Client: A tryptophan sits on a helix of my target, the DNA-binding response regulator SaeR from Bacillota. How does my nanobody approach it?

The target sequence: MDKNKRETLVNGKRIDLTIKEFDLLWLLASENKRVFSKSELLERVWGYEYDGDANTINVHIFHLREKLQVSDDVPVFIKTVWGLGYKFEMEVTE

The starting nanobody: QVQLQESGGGLVQAGGSLRLSCAASGTDLRDLIVGWYRQAPGKERELVAGIITKNITIYADSVKSRFTISRDNAKNTVYLQMNSLKPEDTAVYYCAALRRGRGLSAYWGQGTQVTVSS

Computed backbone of the complex, before any changes:
Amino acid sequence: MDKNKRETLVNGKRIDLTIKEFDLLWLLASENKRVFSKSELLERVWGYEYDGDANTINVHIFHLREKLQVSDDVPVFIKTVWGLGYKFEMEVTE
Amino acid sequence: QVQLQESGGGLVQAGGSLRLSCAASGTDLRDLIVGWYRQAPGKERELVAGIITKNITIYADSVKSRFTISRDNAKNTVYLQMNSLKPEDTAVYYCAALRRGRGLSAYWGQGTQVTVSS
Repeated sequence: MDKNKRETLVNGKRIDLTIKEFDLLWLLASENKRVFSKSELLERVWGYEYDGDANTINVHIFHLREKLQVSDDVPVFIKTVWGLGYKFEMEVTE
Repeated sequence: QVQLQESGGGLVQAGGSLRLSCAASGTDLRDLIVGWYRQAPGKERELVAGIITKNITIYADSVKSRFTISRDNAKNTVYLQMNSLKPEDTAVYYCAALRRGRGLSAYWGQGTQVTVSS
């Protein structure tokens, strides 16, 4: 339990992510630009035993996005790919 | 050929500080997700701190407020500043850099020993 509990900072500001929100962030960020379907995200983060509403992922993505946006100058990292799912997108231009 | 070299480990008394360095060759760390992991004897390797982007850093709860991860782009080096060290922090510390867009594949360093005595 404690090994999965983590503190996340965005531009030095502490944000409080739930365990599921953190796991989503880490999974998405670990495969930059890869599109994950909603069912894949549910399976990878909630496990094979999860049989709840697929809308659970939409709600978690919404909260994760909101928490990451601590100020207007933070890039939008988590993108919706309509009809397909979600991805983490980081552009390194410098 | 990517190589990561950790340094800065050693023996320190509880309450002391150490700064670990992870110097990279063969890749630019600025473009990679970089993490510090540790493994104590008989335990699983655990993530201690990570830089996901220049905007997002993460820390294990056990080290929050005591450890700080940072990156020096000019030296292609990632640091872990460890303050208020406890005997529980005793472990081999590893630097890892995830390859962009390549799943969970990572480059690993050889590790550096940190020993905290009471």

Consultant: Every structure and outcome here is a computed prediction, judged at the interface, with nothing measured. Numbering is sequential along each chain, with no antibody scheme. That tryptophan, the target's Trp26, lies against the binder's Ile52 and Ile58 in CDR2, a segment that also pairs backbone to backbone with a target strand.

Client: Is the interaction likely to be reinforced by Tyr59Trp with Arg100Met?

Consultant: No, it is likely much undermined. In CDR2, Tyr59 hydrogen-bonds to the backbone of target Glu7 and rests on Leu9, while CDR3's Arg100 meets target Asn32. The variant has no reliable pose. A larger ring may fit poorly, or the lost charge may matter.

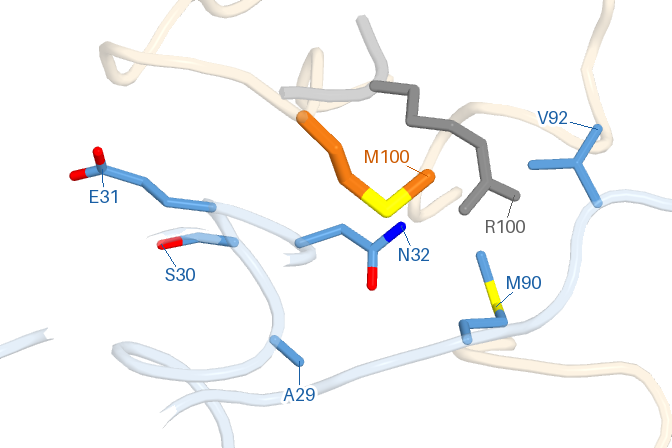
Arg100Met near target Asn32 and Met90, with the old side chain gray, the new one orange and target residues blue. Each close-up shows one of several predicted models, with close polar atoms joined by dashes; the text follows the consensus of the predictions, so the two can differ.

Client: Is the binder improved by Ile56Leu, Thr57Glu and Ile58Leu?

Consultant: It appears not; predicted binding worsens sharply, with no dependable placement. Ile56 normally touches target Phe77, Thr57 pairs with target Leu9, and Ile58 covers target Thr8, Phe22 and Trp26. All three are beta-branched, a shape that favors strands, so replacing them may loosen the pairing.

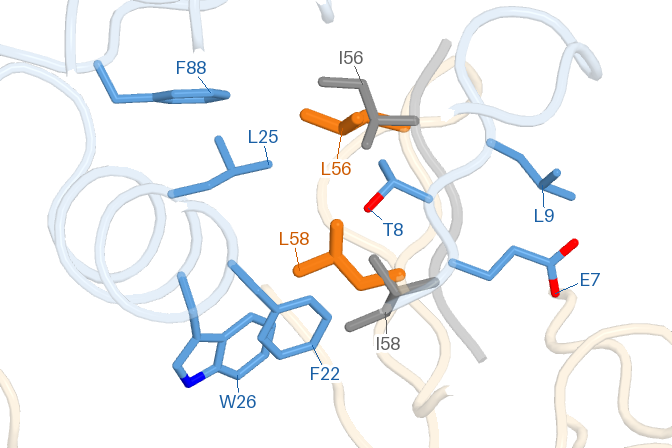
Ile56Leu and Ile58Leu near target Leu9, Phe22 and Trp26.

Client: My colleague thinks Arg30Ser with Asn55Ser binds more poorly than the working design. True?

Consultant: No, it is predicted to bind more strongly, and becomes the working design. CDR2's Ser55 keeps Asn55's hydrogen bonds to target Asn11 and its contact with Phe77, so a smaller polar group seems sufficient. CDR1 position 30 trades contact with target Glu94 for a graze of Met90. The binder's Ile52 gains target Phe88, and its Ile58 exchanges target Thr8 for Arg6. Neither edit can be credited alone.

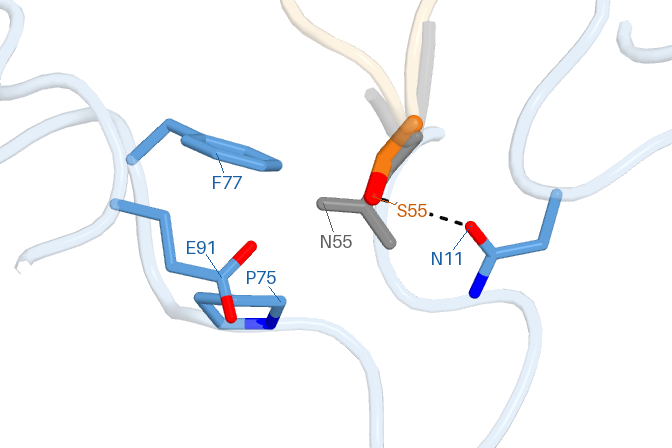
Asn55Ser beside target Asn11 and Phe77.

Client: Judge Thr57Leu with Leu104Gly: does binding drop?

Consultant: Yes, it drops steeply in the prediction, leaving no trustworthy pose. Thr57 pairs with target Leu9, whereas CDR3's Leu104 only brushes target Ser30. Leucine may suit the strand less, and glycine may slacken the loop.

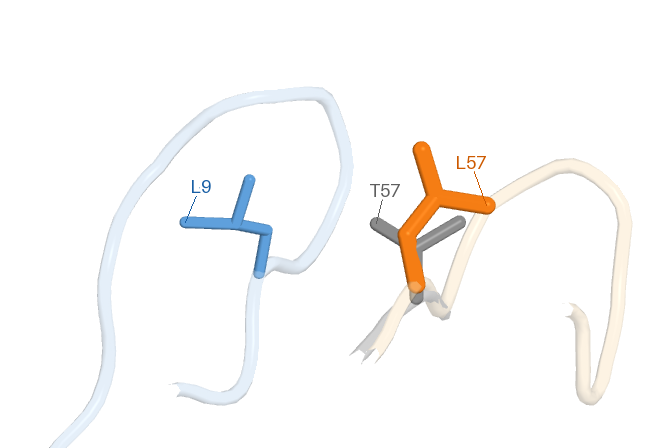
Thr57Leu beside target Leu9.

Client: Are Thr57Leu, Arg102Ser and Leu104Gly likely to reinforce the interaction?

Consultant: No, they likely undermine it severely, and the pose is again uncertain. CDR3's Arg102 has no lasting target contact, and shortening it does not rescue the other two edits.

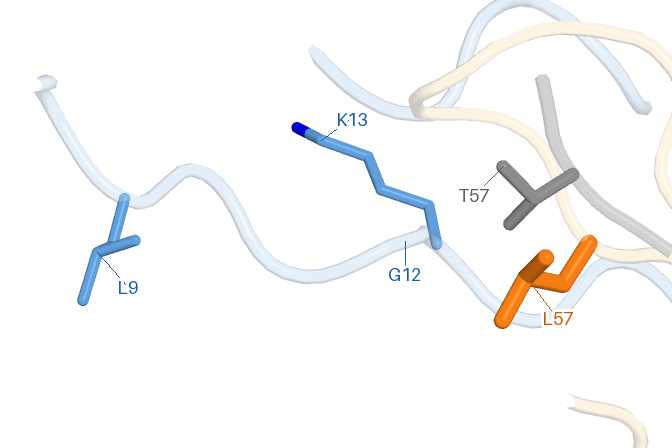
Thr57Leu near target Leu9, Gly12 and Lys13.

Client: Is the binder improved by Asp31Leu with Gly103Ser?

Consultant: It appears not; modelled binding worsens greatly. CDR1's Asp31 skims target Asn32 and Met90, while leucine skims only Met90. CDR3's Ser103 just reaches target Arg44, where glycine made no steady contact. The binder's framework Leu47 loses target Arg6, though its Ile52 gains Trp26. These small shifts hardly explain the loss.

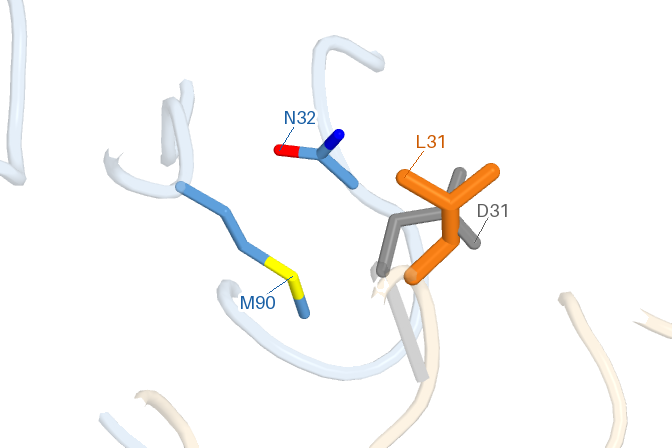
Asp31Leu near target Asn32 and Met90.

Client: My colleague expects poorer binding from Leu32Phe, Arg100Asn and Gly101Asn. Is that so?

Consultant: No, computed binding is stronger, and this step becomes the working design. CDR1's Phe32 grazes target Met90, as leucine did. Asn100 lightly touches target Leu27, Ser30, Glu31 and Arg44, where arginine brushed Ser30 and Asn32. Asn101, like glycine, skims target Glu31. The binder's Asp31 gains a hydrogen bond to target Asn32, while its Leu98 leaves target Ser30. Compact amides may suit this polar rim, but no edit is isolated.

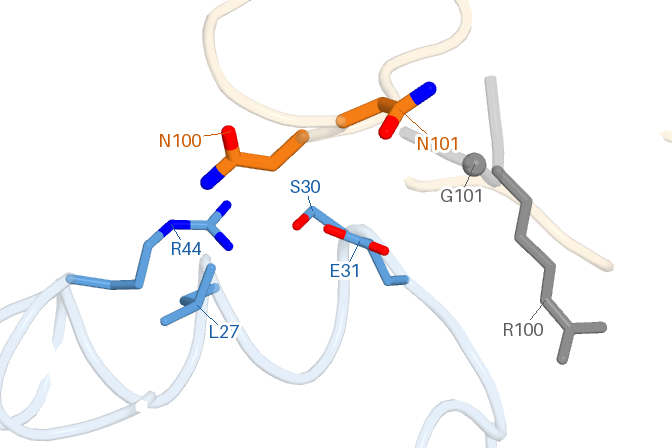
Arg100Asn and Gly101Asn near target Leu27, Ser30, Glu31 and Arg44, with the old binder laid onto the new pose.

Client: Judge Ile52Leu, Ile56Thr and Tyr59Asn: does binding drop?

Consultant: Yes, the predicted drop is large, with no credible pose. These residues covered the target's Leu25 and Phe88, Phe77, and Leu9 respectively. Reshaping one and making two smaller and more polar probably weakens that hydrophobic cover.

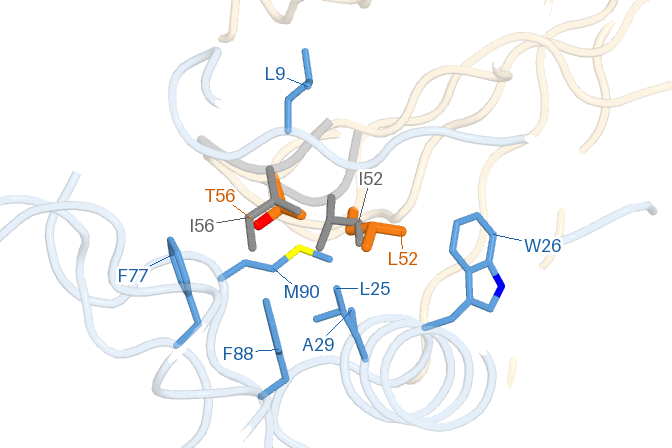
Ile56Thr and Ile52Leu near target Leu25, Phe77 and Phe88, overlaid on the earlier pose.

Client: Is the interaction likely to be reinforced by Ser30Leu, Ile52Asp and Leu98Ile?

Consultant: No, it is likely badly undermined, and the binder finds no settled position. Its Ser30 only grazes the target, but CDR3's Leu98 rests on target Trp26. Aspartate at 52 would put a charge against target Leu25 and Phe88, a plausible but unisolated cause.

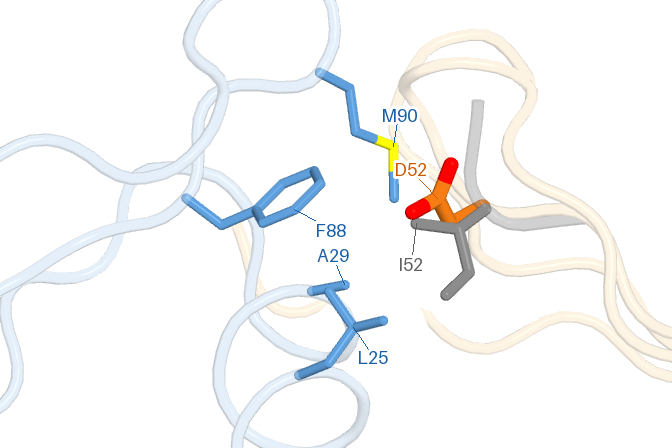
Ile52Asp near target Leu25 and Phe88, overlaid on the earlier pose.

Client: Is the binder improved by Asp31Leu, Thr57Leu and Asn100Arg?

Consultant: It appears not; expected binding is far worse and the pose unresolved. Leucine cannot make Asp31's side-chain hydrogen bonds, so the link to target Asn32 is at risk. The strand and the rim contact change too.

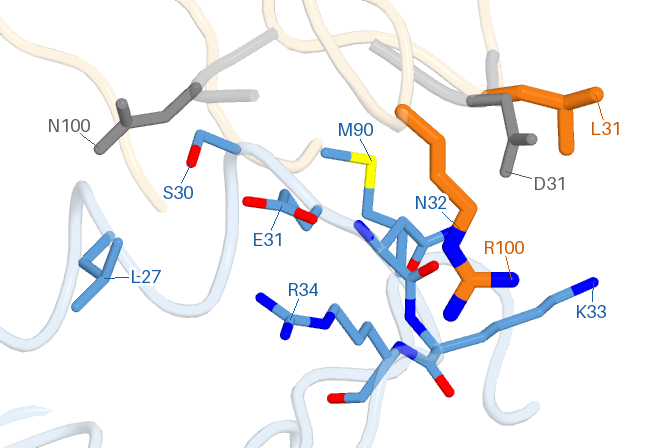
Asn100Arg and Asp31Leu near target Glu31, Asn32 and Met90, overlaid on the earlier pose.

Client: My colleague thinks Thr57Leu with just Asn100Arg binds more poorly. True?

Consultant: Your colleague is right by a wide margin, according to the prediction. Keeping the binder's Asp31 restores no reliable pose. Arginine at 100 was accommodated in earlier designs, which casts suspicion on position 57 without settling it.

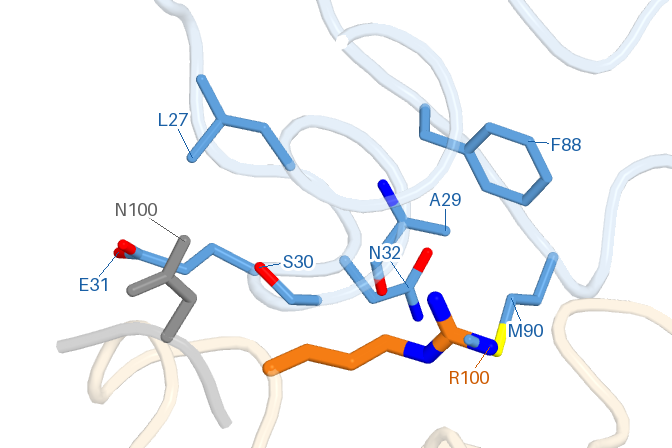
Asn100Arg near target Ser30, Glu31 and Asn32, overlaid on the earlier pose.

Client: Judge Ile58Thr with Asn100Arg: does binding drop?

Consultant: Yes, modelled binding falls a long way, without a convincing placement. Ile58 lies against target Arg6, Phe22 and Trp26. Threonine keeps the branching but offers those rings less nonpolar surface, which may matter alongside the bulkier residue at 100.

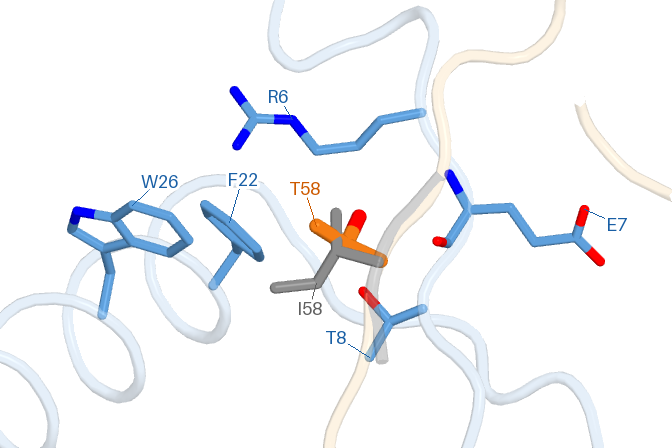
Ile58Thr near target Arg6, Phe22 and Trp26, overlaid on the earlier pose.

Client: Are Ile56Leu and Tyr59Phe likely to reinforce the interaction?

Consultant: No, they likely undermine it greatly, and no firm pose emerges. One shifts a branch beside target Phe77; the other removes a hydroxyl from the ring on target Leu9. The contacts do not explain why such mild changes cost so much.

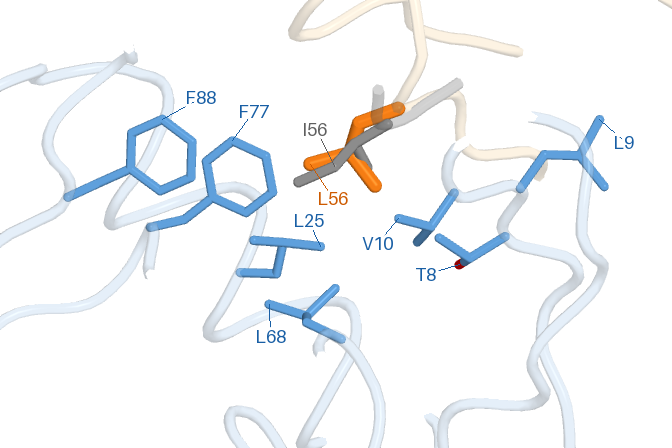
Ile56Leu near target Leu9, Phe77 and Phe88.

Client: Is the binder improved by Asn100Arg with Arg102Ser?

Consultant: It appears not; computed binding worsens markedly and the pose becomes doubtful. CDR2 is unedited, so CDR3 changes can evidently be costly by themselves. Asn100 touches the target lightly and Arg102 not steadily, so loop shape may be involved.

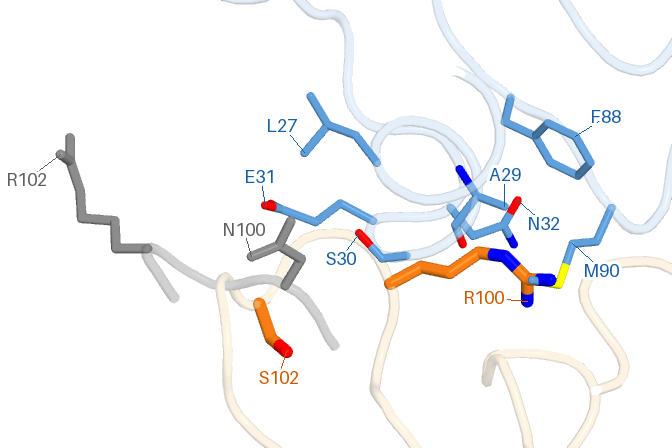
Asn100Arg and Arg102Ser, with target Ser30, Glu31 and Asn32, overlaid on the earlier pose.

Client: My colleague thinks Thr57Leu with Ile58Thr binds more poorly. Is that right?

Consultant: Yes, it is predicted to bind much more poorly. Leu57 keeps the backbone bond to target Leu9, so leucine can pair there. Thr58 hydrogen-bonds to target Glu7 and Thr8 and retains Phe22, but loses Arg6 and Trp26, which the binder's Leu47 now contacts. The binder's Asp31 loses target Asn32, and its Ser55 loses Phe77. The new polar bonds apparently fail to repay these losses.

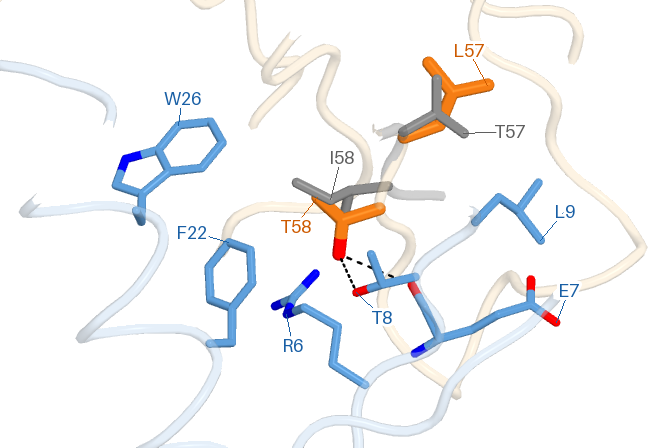
Ile58Thr and Thr57Leu near target Glu7, Thr8, Leu9, Phe22 and Trp26.

Client: Judge Ile58Thr with Arg102Ser: does binding drop?

Consultant: Yes, it drops heavily in the model, with no secure pose. Since Arg102 lacks steady contacts, thinner cover of target Phe22 and Trp26 is a natural suspect, though an indirect CDR3 effect remains possible.

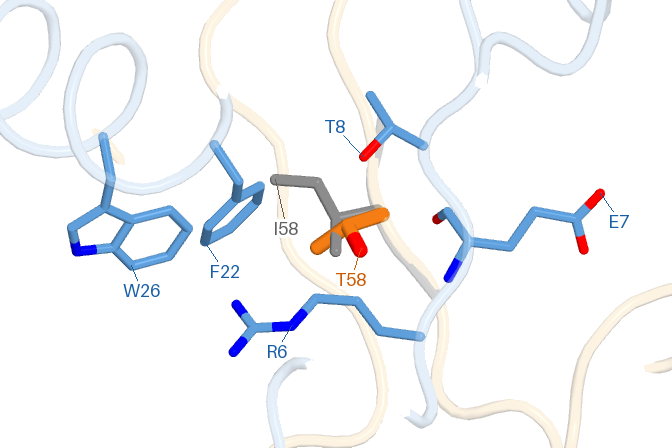
Ile58Thr near target Phe22 and Trp26, overlaid on the earlier pose.

Client: Which design comes out best overall?

Consultant: The one carrying Arg30Ser, Leu32Phe, Asn55Ser, Arg100Asn and Gly101Asn. It is predicted to bind far better than the start, with moderate confidence in its interface.

Its sequence: QVQLQESGGGLVQAGGSLRLSCAASGTDLSDFIVGWYRQAPGKERELVAGIITKSITIYADSVKSRFTISRDNAKNTVYLQMNSLKPEDTAVYYCAALRNNRGLSAYWGQGTQVTVSS

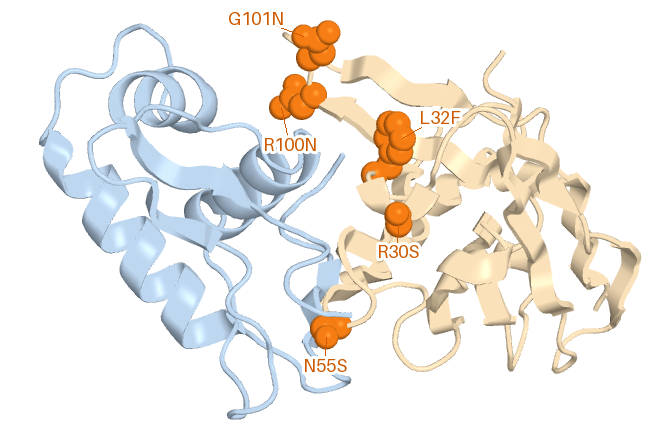
The final complex, target pale blue and binder pale orange, with side chains that differ from the start as orange spheres.

Client: What does this target want from a binder?

Consultant: The predictions favor backbone pairing from the binder's Ser55, Thr57, Tyr59 and Asp61 to the target's Asn11, Leu9, Glu7 and Lys5. Beside that, they favor branched hydrophobic side chains on the binder: Ile58 on target Phe22 and Trp26, Ile52 on Leu25 and Phe88, Ile56 on Phe77, and Ile33 and Leu98 on Trp26. The binder's Thr53 also meets target Phe77, Phe88 and Met90. At the rim, compact polar residues fare best at binder positions 30, 31, 55, 100 and 101.

They disfavor polar or charged replacements for the CDR2 isoleucines, even mild changes along positions 56 to 59, leucine at 31, and restoring arginine at 100. Every edit came with others, so these preferences remain inferences from combinations.